Target, a putative nickel-responsive regulator from Pseudomonadota: MSGNGVGDGPNNGNGARTIDSRPVSRISISLPEELLTELDQMVEDRGFQSRSQAINDMLHQFLVEHKRERGDEVMVGIITVYYDNTANGLQKQLADLQYRYIDECISSLHIHLAHNQTMEVVLVQGPARKLQAIADEMVTKRGVIAGKIQLMAAVIPPLHPFSGD

Starting antibody Fv (each chain numbered sequentially, with H: for heavy, L: for light and no prefix for target residues): VH: EVQLVQSGAEVKKPGSSVKVSCKASGGTFSKFVISWVRQAPGQGLEWMGVIILFLGFPNYAQKFQGRVTITADESTSTAYMELSSLRSEDTAVYYCARVRRSGGDLTNFDYWGQGTLVTVSS VL: NFMLTQPHSVSESPGKTVTISCTRSSGSIGEKNVQWYQQRPGSAPTTVIYDDNKRPSGVPDRFSGSIDSSSNSASLTISGLKTEDEADYYCQSRGTINNPFVFGGGTKLTVL

Predicted structure:
């Protein structure tokens, strides 16, 4: 940990920087010896600095997944749909839908497959419940054979930070 | 001529898991869409999940999310459905079925396995 | 995320016509195709109608399917009823990512 020159990056605002003051609590846990051995192996294999770092990361991931089930957390993800190119008007319908949700639908990628099939991957960001609803709306279009949504506990930073907002 | 043959009936205790197999013959298994549907005694059909083999990802009914796992083994042309944390209300006949593709969409379940009775009792 | 509601049972005499309804609770019935299955006791279901109104090979033309947008429902009509038509009938349609195949509750058809 020494030499971690992680400094306080320059404050871009008027000096109203928030200082990270979140307290750290200490806990003691008892684990079966076999489980502790497996944890220590994972700490080494994954390059964690400590047991505490590994446990903190695992708890964070679990708690984010728990919040995702509630649908409230803003997340980043991809919506993948698989459809027939020859379905009348489907590509336009999917494009129009993405523009209707322009706040959440960031970009899309079209993967051309054999036999007149397309796999379309849409990069999305927003409340998990909203992203699920968008994916469901895409999948219910005639000619869409399948869809998948994959979410992660990360967000795309704003392009233009607005002080005082 | 597609045929789906399922594994035999099972009796399970609450809290355990069951894994039902569905062996396909005929057709090109790697292009199949295999769905799992159950039917409790005297009840209707209840969709559980699907695997689209040429896309390689399963979808599950929300009711079974976290308890059901659907997999396939292309070398044996066999699909599997595993249901964990069994309860008495999971007693049912479990069917696998192929979902037909027509007109650029999925349509009917055109071939069904014979069904596998899973009984969960203490 | 919708339900398909069918009458629990219907009955009719041989030679007559019966119609089994399948009402969609939210969204348009015409949004995705509708299938109908016949299930006799002890057997797996078999398709009698797919794509709203098409019959698989071997299904008699006395079986027909239709869509009614005004009532947001699909119907299976069986004319010239025969005793062999006595079975359970299920409608089915497509839905969302987490429920892409929605079944109706089923209708027991009795031929008296």
């Amino acid at each position: 940990m020494s030499g971690n020159g992680v400094g306080d990056g320059p404050n871009n605002g008027n000096g109203a920087r928030t200082i990270d003051s979140r307290p750290v609590s200490r806990i003691s846990i008892s684990l079966p010896e076999e489980l502790l051995t497996e944890l220590d192996q994972m700490v080494e294999d994954r390059g964690f600095q400590s047991r505490s770092q590994a446990i903190n990361d695992m708890l964070h991931q679990f708690l984010v997944e728990h919040k995702r089930e509630r649908g409230d957390e803003v997340m980043v993800g991809i919506i993948t749909v698989y459809y027939d190119n020859t379905a009348n008007g489907l590509q336009k319908q999917l494009a129009d839908l993405q523009y209707r949700y322009i706040d959440e639908c960031i970009s899309s990628l079209h993967i051309h497959l054999a036999h007149n099939q397309t796999m379309e991957v849409v990069l999305v960001q927003g409340p998990a419940r909203k992203l699920q609803a968008i994916a469901d709306e895409m999948v219910t279009k005639r000619g869409v054979i399948a869809g998948k949504i994959q979410l992660m506990a990360a967000v795309i930073p704003p392009l233009h930070p607005f002080s005082g907002d | 001529e597609v045929q789906l043959v399922q594994s035999g009936a099972e009796v399970k205790k609450p809290g355990s898991s069951v894994k039902v197999s569905c062996k396909a013959s005929g057709g090109t298994f790697s292009k199949f869409v295999i769905s799992w549907v159950r039917q409790a005694p005297g009840q209707g059909l209840e969709w559980m999940g699907v695997i689209i083999l040429f896309l390689g990802f399963p979808n599950y009914a929300q009711k079974f999310q976290g308890r059901v796992t659907i997999t396939a083994d292309e070398s044996t042309s066999t699909a599997y459905m595993e249901l964990s944390s069994l309860r008495s209300e999971d007693t049912a006949v479990y069917y696998c079925a192929r979902v037909r593709r027509s007109g650029g969409d999925l349509t009917n379940f055109d071939y069904w396995g014979q069904g596998t009775l899973v009984t969960v009792s203490s | 995320n919708f339900m398909l509601t069918q009458p629990h049972s219907v009955s009719e005499s041989p030679g007559k016509t019966v119609t089994i309804s399948c009402t969609r609770s939210s969204g348009s019935i015409g949004e995705k195709n509708v299938q109908w299955y016949q299930q006799r006791p002890g057997s797996a279901p078999t398709t009698v109608i797919y794509d709203d109104n098409k019959r698989p090979s071997g299904v008699p033309d006395r079986f027909s399917g239709s869509i009614d947008s005004s009532s947001n429902s699909a119907s299976l009509t069986i004319s010239g009823l025969k005793t062999e038509d006595e079975a359970d009938y299920y409608c089915q349609s497509r839905g969302t990512i987490n429920n892409p195949f929605v079944f109706g509750g089923g209708t027991k058809l009795t031929v008296l």

Every structure and binding outcome described here is predicted by computation, not measured.

## H:N59→T with L:G95→P

The starting design is the first baseline. In it, H:N59 in CDR-H2 grazes G147, and L:G95 in CDR-L3 grazes V139 and T140. Is predicted binding impaired by H:N59→T together with L:G95→P?

Yes, it is impaired, and no reliable bound structure emerges. Proline may restrict a loop that needs glycine's flexibility, but either mutation could be responsible.

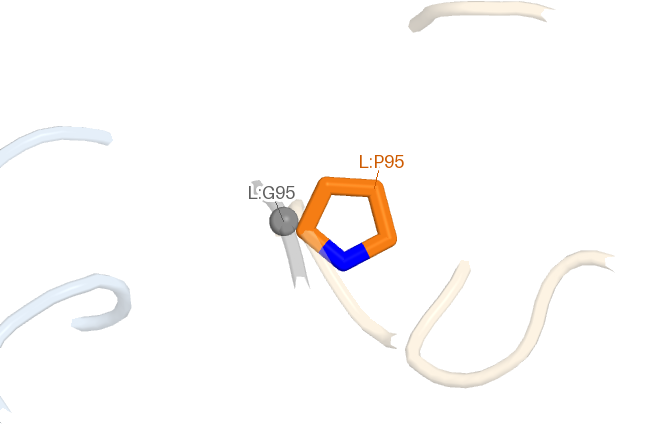
The site of L:G95→P, with old side chains gray, new ones orange and target residues blue in the close-ups, though none of the target is near enough to appear here. Only one of the repeated predictions is pictured each time, with dashes for its possible hydrogen bonds; the text counts only contacts that most of the models share.

## L:T96→N

L:T96 in CDR-L3 rests against D136 on a target helix. Relative to the baseline, would L:T96→N be expected to raise or lower binding?

Lower it, most likely. The variant cannot be placed confidently on the target. Threonine's compact, branched shape may fit here better than asparagine's more polar amide.

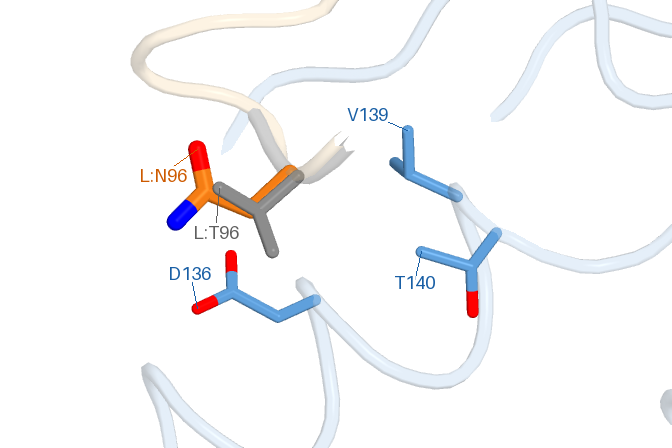
L:T96→N beside target residues D136, V139 and T140.

## H:L106→W

H:L106 in CDR-H3 makes a hydrophobic contact with I145 on a target strand. Is the H:L106→W variant predicted to bind more tightly than the baseline?

No; computed binding is far weaker, and the docking becomes uncertain. Tryptophan is also hydrophobic, so its bulk is the likely problem.

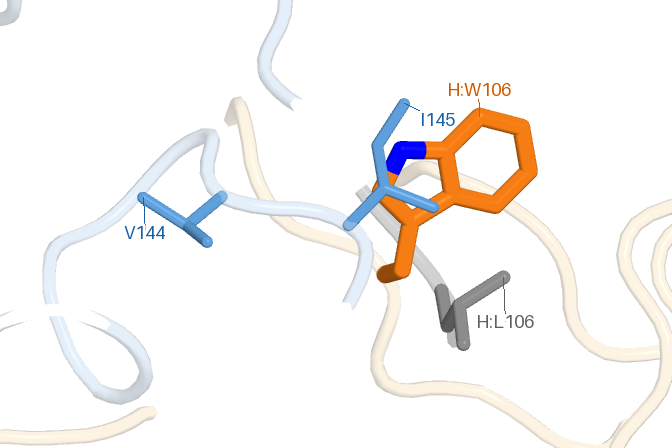
H:L106→W with target residues V144 and I145.

## H:I52→K

H:I52 in CDR-H2 lightly contacts I145 and A146. Suppose H:I52→K were present. Would the antibody be expected to become a poorer binder?

Yes, a far poorer one in the prediction, with no convincing complex. Lysine probably brings an unpaired charge into nonpolar surroundings, although it could also disturb the loop itself.

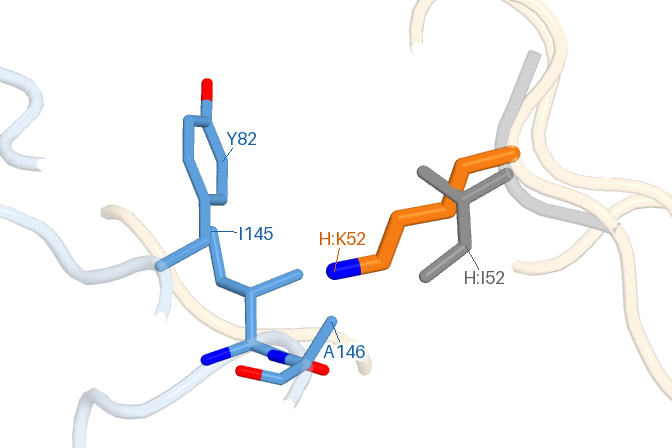
H:I52→K laid onto the baseline's pose, near target residues Y82, I145 and A146.

## L:I97→K

L:I97 in CDR-L3 nestles among A135, V139, G147 and K148, while its backbone hydrogen-bonds to D136. Is modelled binding impaired by L:I97→K?

Yes, severely, and the binding arrangement is no longer clear. This largely nonpolar patch between helix and strand probably accommodates a charge poorly, especially a positive one near K148.

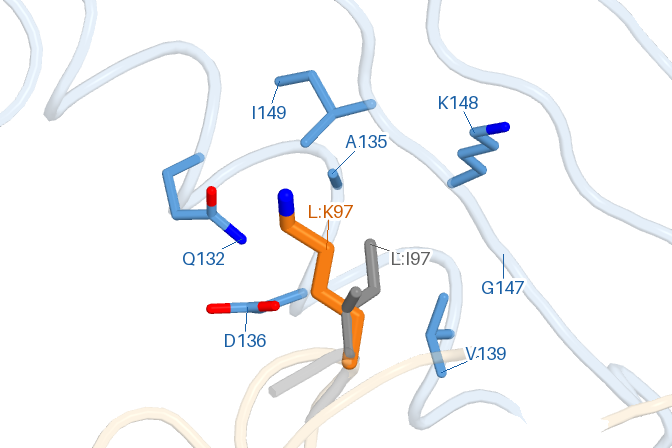
L:I97→K laid onto the baseline's pose, among target residues including A135, V139 and K148.

## H:P58→I

H:P58 in CDR-H2 makes no lasting contact with the target. Would H:P58→I be expected to raise or lower binding?

Raise it, most likely, and this variant becomes the baseline. The backbone of H:I58 hydrogen-bonds to K148. H:F57 now lies against Y82, while H:F54 leaves it and L:E31 loses its hydrogen bond to T140. Replacing proline frees a backbone NH and relaxes the loop's geometry, which may help it meet the target strand.

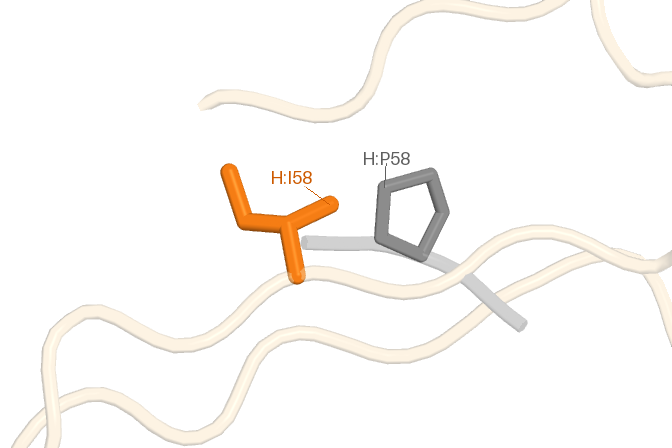
H:P58→I, with no target residue close enough to be drawn.

## L:I97→W

In this baseline, L:I97 touches I149 as well as its earlier partners. Is the L:I97→W variant predicted to bind more tightly?

No; modelled binding is weaker. Tryptophan keeps most of the contacts and adds packing and another hydrogen bond with D136, but loses G147. Added contacts need not mean a better fit: the broad ring may seat less well than isoleucine.

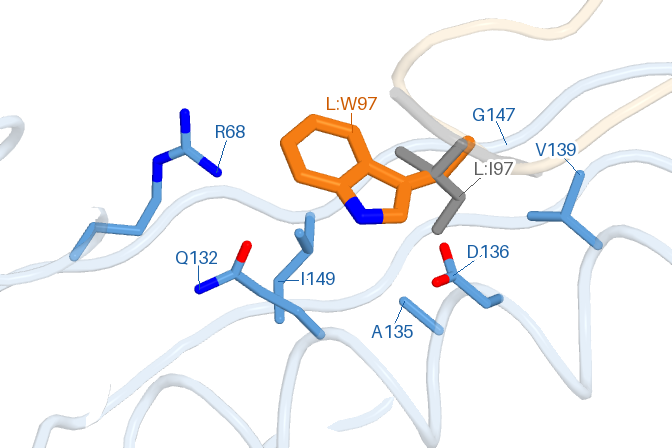
L:I97→W, with the old binder laid onto the new pose, near target residues including A135, D136, V139 and G147.

## H:L55→R with H:G104→Q

H:L55 in CDR-H2 leans on Y82 and Q117, while H:G104 in CDR-H3 skims G143 and I145. Suppose H:L55→R and H:G104→Q were both present. Would the antibody be predicted to bind more poorly?

Yes, much more poorly, and no dependable complex is computed. Arginine may spoil a hydrophobic contact, or glutamine may crowd a spot suited to glycine. This variant cannot separate the two.

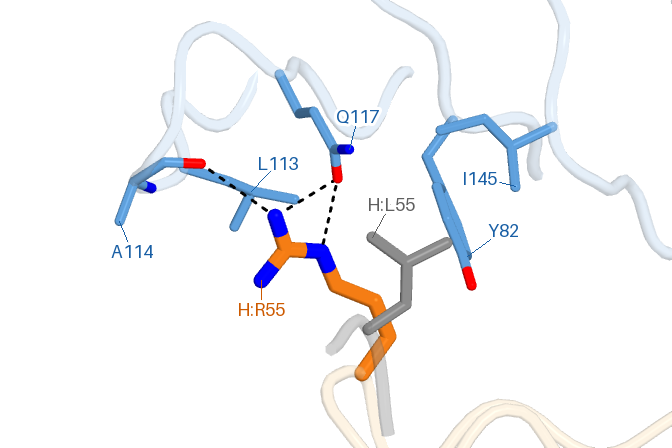
H:L55→R near target residues including Y82, L113 and Q117.

## H:I58→E

H:I58 holds K148 through a backbone hydrogen bond. Is predicted binding impaired by H:I58→E?

No, it is preserved, and the baseline keeps isoleucine. Glutamate makes the same backbone bond. That such different side chains perform alike suggests the earlier gain comes from removing proline.

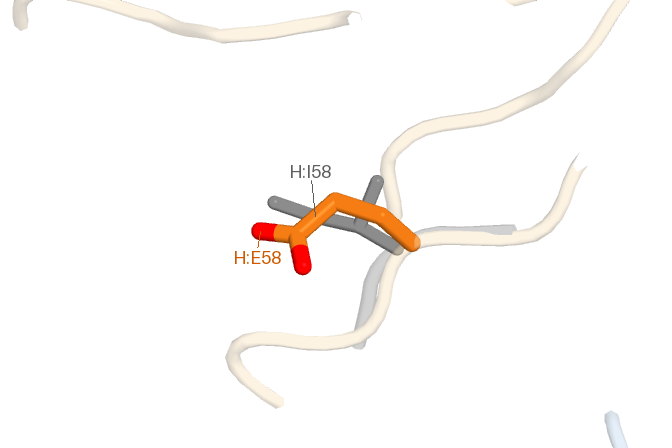
H:I58→E, with no target residue within drawing range.

## L:G30→D with L:K32→R

In CDR-L1, L:G30 brushes R142, while L:K32 lies against T140 and hydrogen-bonds to the backbone of V144. Would L:G30→D with L:K32→R be expected to raise or lower binding?

Raise it, most likely, and both mutations join the baseline. The backbone of L:D30 hydrogen-bonds to R142. L:R32 bonds to the backbones of V139, K141 and V144 and presses against K141 and R142. Arginine's branched head can plausibly reach several carbonyls where the helix gives way to a loop, though this pair alone cannot assign the credit.

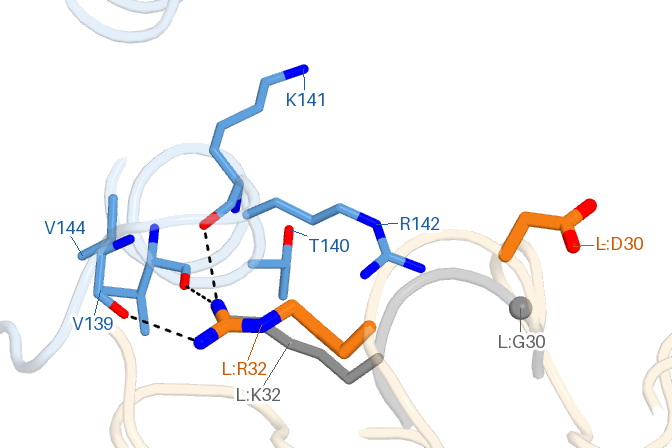
L:K32→R and L:G30→D with target residues V139, T140, K141, R142 and V144.

## H:K31→T

H:K31 in CDR-H1 only just reaches the target's H115. Is the H:K31→T variant predicted to bind more tightly than the baseline?

No, computed binding is essentially unchanged, so lysine stays. Threonine makes the same glancing contact, suggesting that this position contributes little.

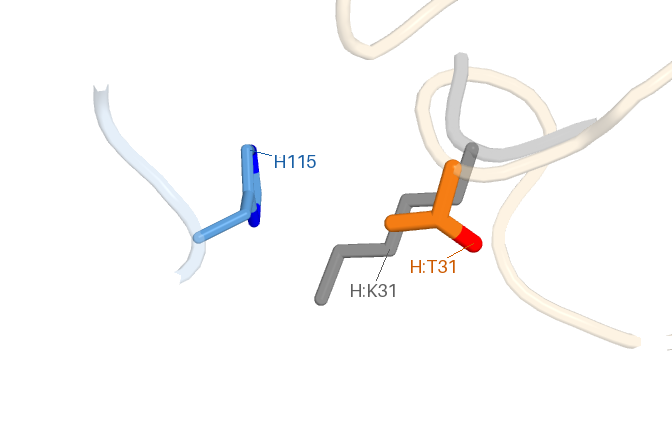
H:K31→T beside target residue H115.

## H:R101→Y

H:R101 in CDR-H3 has only a faint contact with Q117 in this baseline. Suppose H:R101→Y were present. Would the antibody be expected to become a poorer binder?

No, it is predicted to be a better one, and the mutation is carried forward. Tyrosine hydrogen-bonds to D84 and Q117 and rests against I145. A ring tipped with a hydroxyl seems well matched to this mixed polar and nonpolar surface.

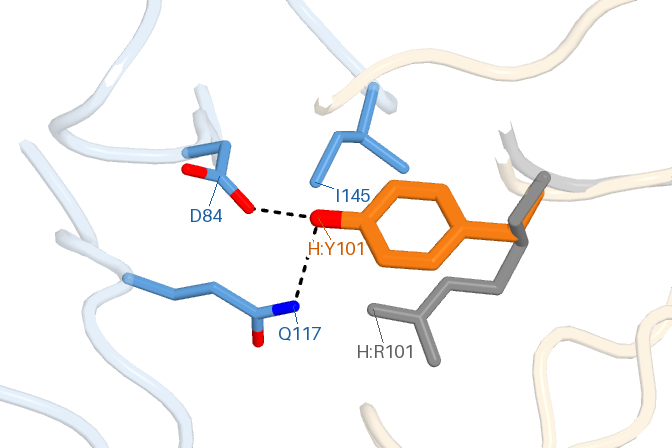
H:R101→Y with target residues D84, Q117 and I145.

## H:L55→F

H:L55 now sits against Y82. Is modelled binding impaired by H:L55→F?

No, it is preserved, and leucine remains in the baseline. Phenylalanine touches Y82, L113, Q117 and I145, but H:D105 loses its hydrogen bond to the backbone of G143. The gain and loss may cancel.

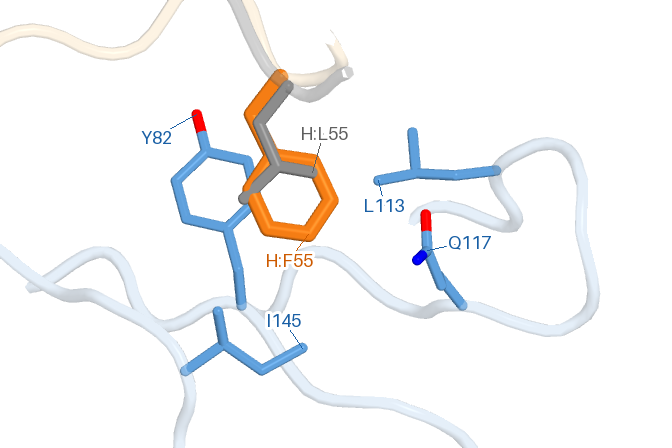
H:L55→F with target residues Y82, L113, Q117 and I145.

## H:Y101→L

H:Y101 bonds to D84 and Q117 while lying against I145. Would H:Y101→L be expected to raise or lower binding?

Lower it, most likely, so tyrosine stays. Leucine keeps the I145 contact but loses the hydrogen bonds, which suggests that tyrosine's polar tip matters.

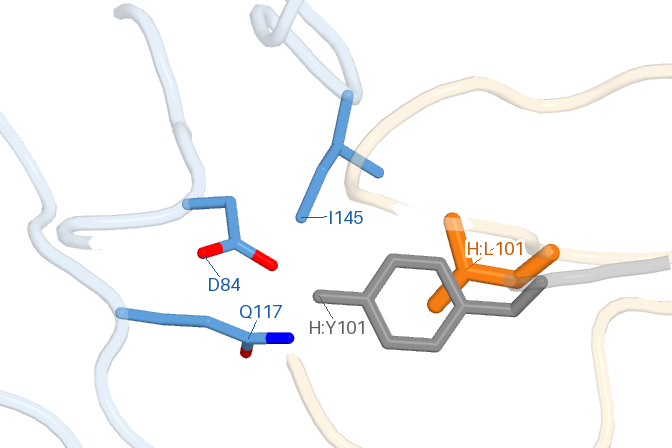
H:Y101→L with target residues D84, Q117 and I145.

## L:R32→K

L:R32 now hydrogen-bonds to the backbones of V139, T140, K141 and V144 and leans on R142. Is the L:R32→K variant, which retains L:D30, predicted to bind more tightly?

No; computed binding is weaker. Lysine touches T140 and keeps only the bonds to K141 and V144. Elsewhere, the backbone bond from H:I58 to K148, which has lapsed in the baseline, returns. This reversal isolates L:32 and indicates that arginine offers more than positive charge. The contribution of L:D30 remains untested.

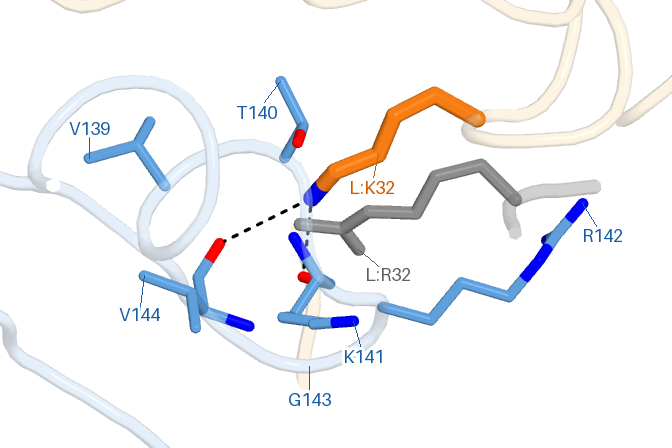
L:R32→K beside target residues V139 through V144.

## What the predictions favor

The best design overall carries H:P58→I, H:R101→Y, L:G30→D and L:K32→R, and is predicted to bind far better than the start, with a confidently modelled interface.

Its sequence: VH: EVQLVQSGAEVKKPGSSVKVSCKASGGTFSKFVISWVRQAPGQGLEWMGVIILFLGFINYAQKFQGRVTITADESTSTAYMELSSLRSEDTAVYYCARVRYSGGDLTNFDYWGQGTLVTVSS VL: NFMLTQPHSVSESPGKTVTISCTRSSGSIDERNVQWYQQRPGSAPTTVIYDDNKRPSGVPDRFSGSIDSSSNSASLTISGLKTEDEADYYCQSRGTINNPFVFGGGTKLTVL

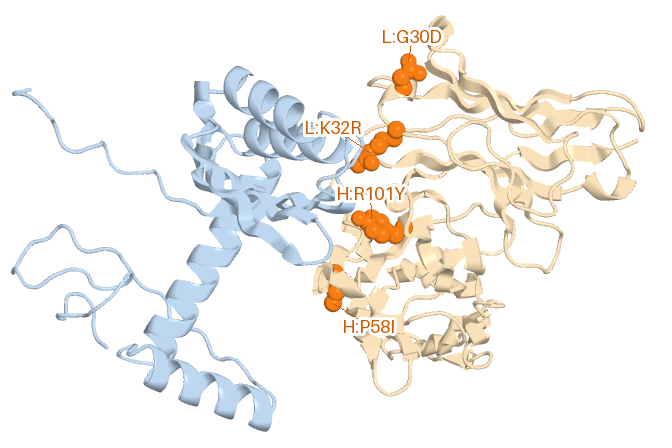
The whole final complex, with the target pale blue, the binder pale orange and side chains that differ from the start as orange spheres.

The predictions favor a binder that grips the helix, loop and strand from A135 to I149, along with Y82, D84 and Q117. For polar contacts, they prefer arginine at L:32 to bond with the target backbone, and tyrosine at H:101 to reach D84 and Q117. For packing, they prefer medium-sized hydrophobic side chains at L:97, H:106 and H:52, threonine at L:96, and leucine or phenylalanine at H:55. At H:58, isoleucine and glutamate serve about equally.

They disfavor proline at H:58, lysine at H:52 or L:97, tryptophan at H:106 or L:97, and asparagine at L:96. H:N59→T with L:G95→P, and H:L55→R with H:G104→Q, are disfavored as pairs.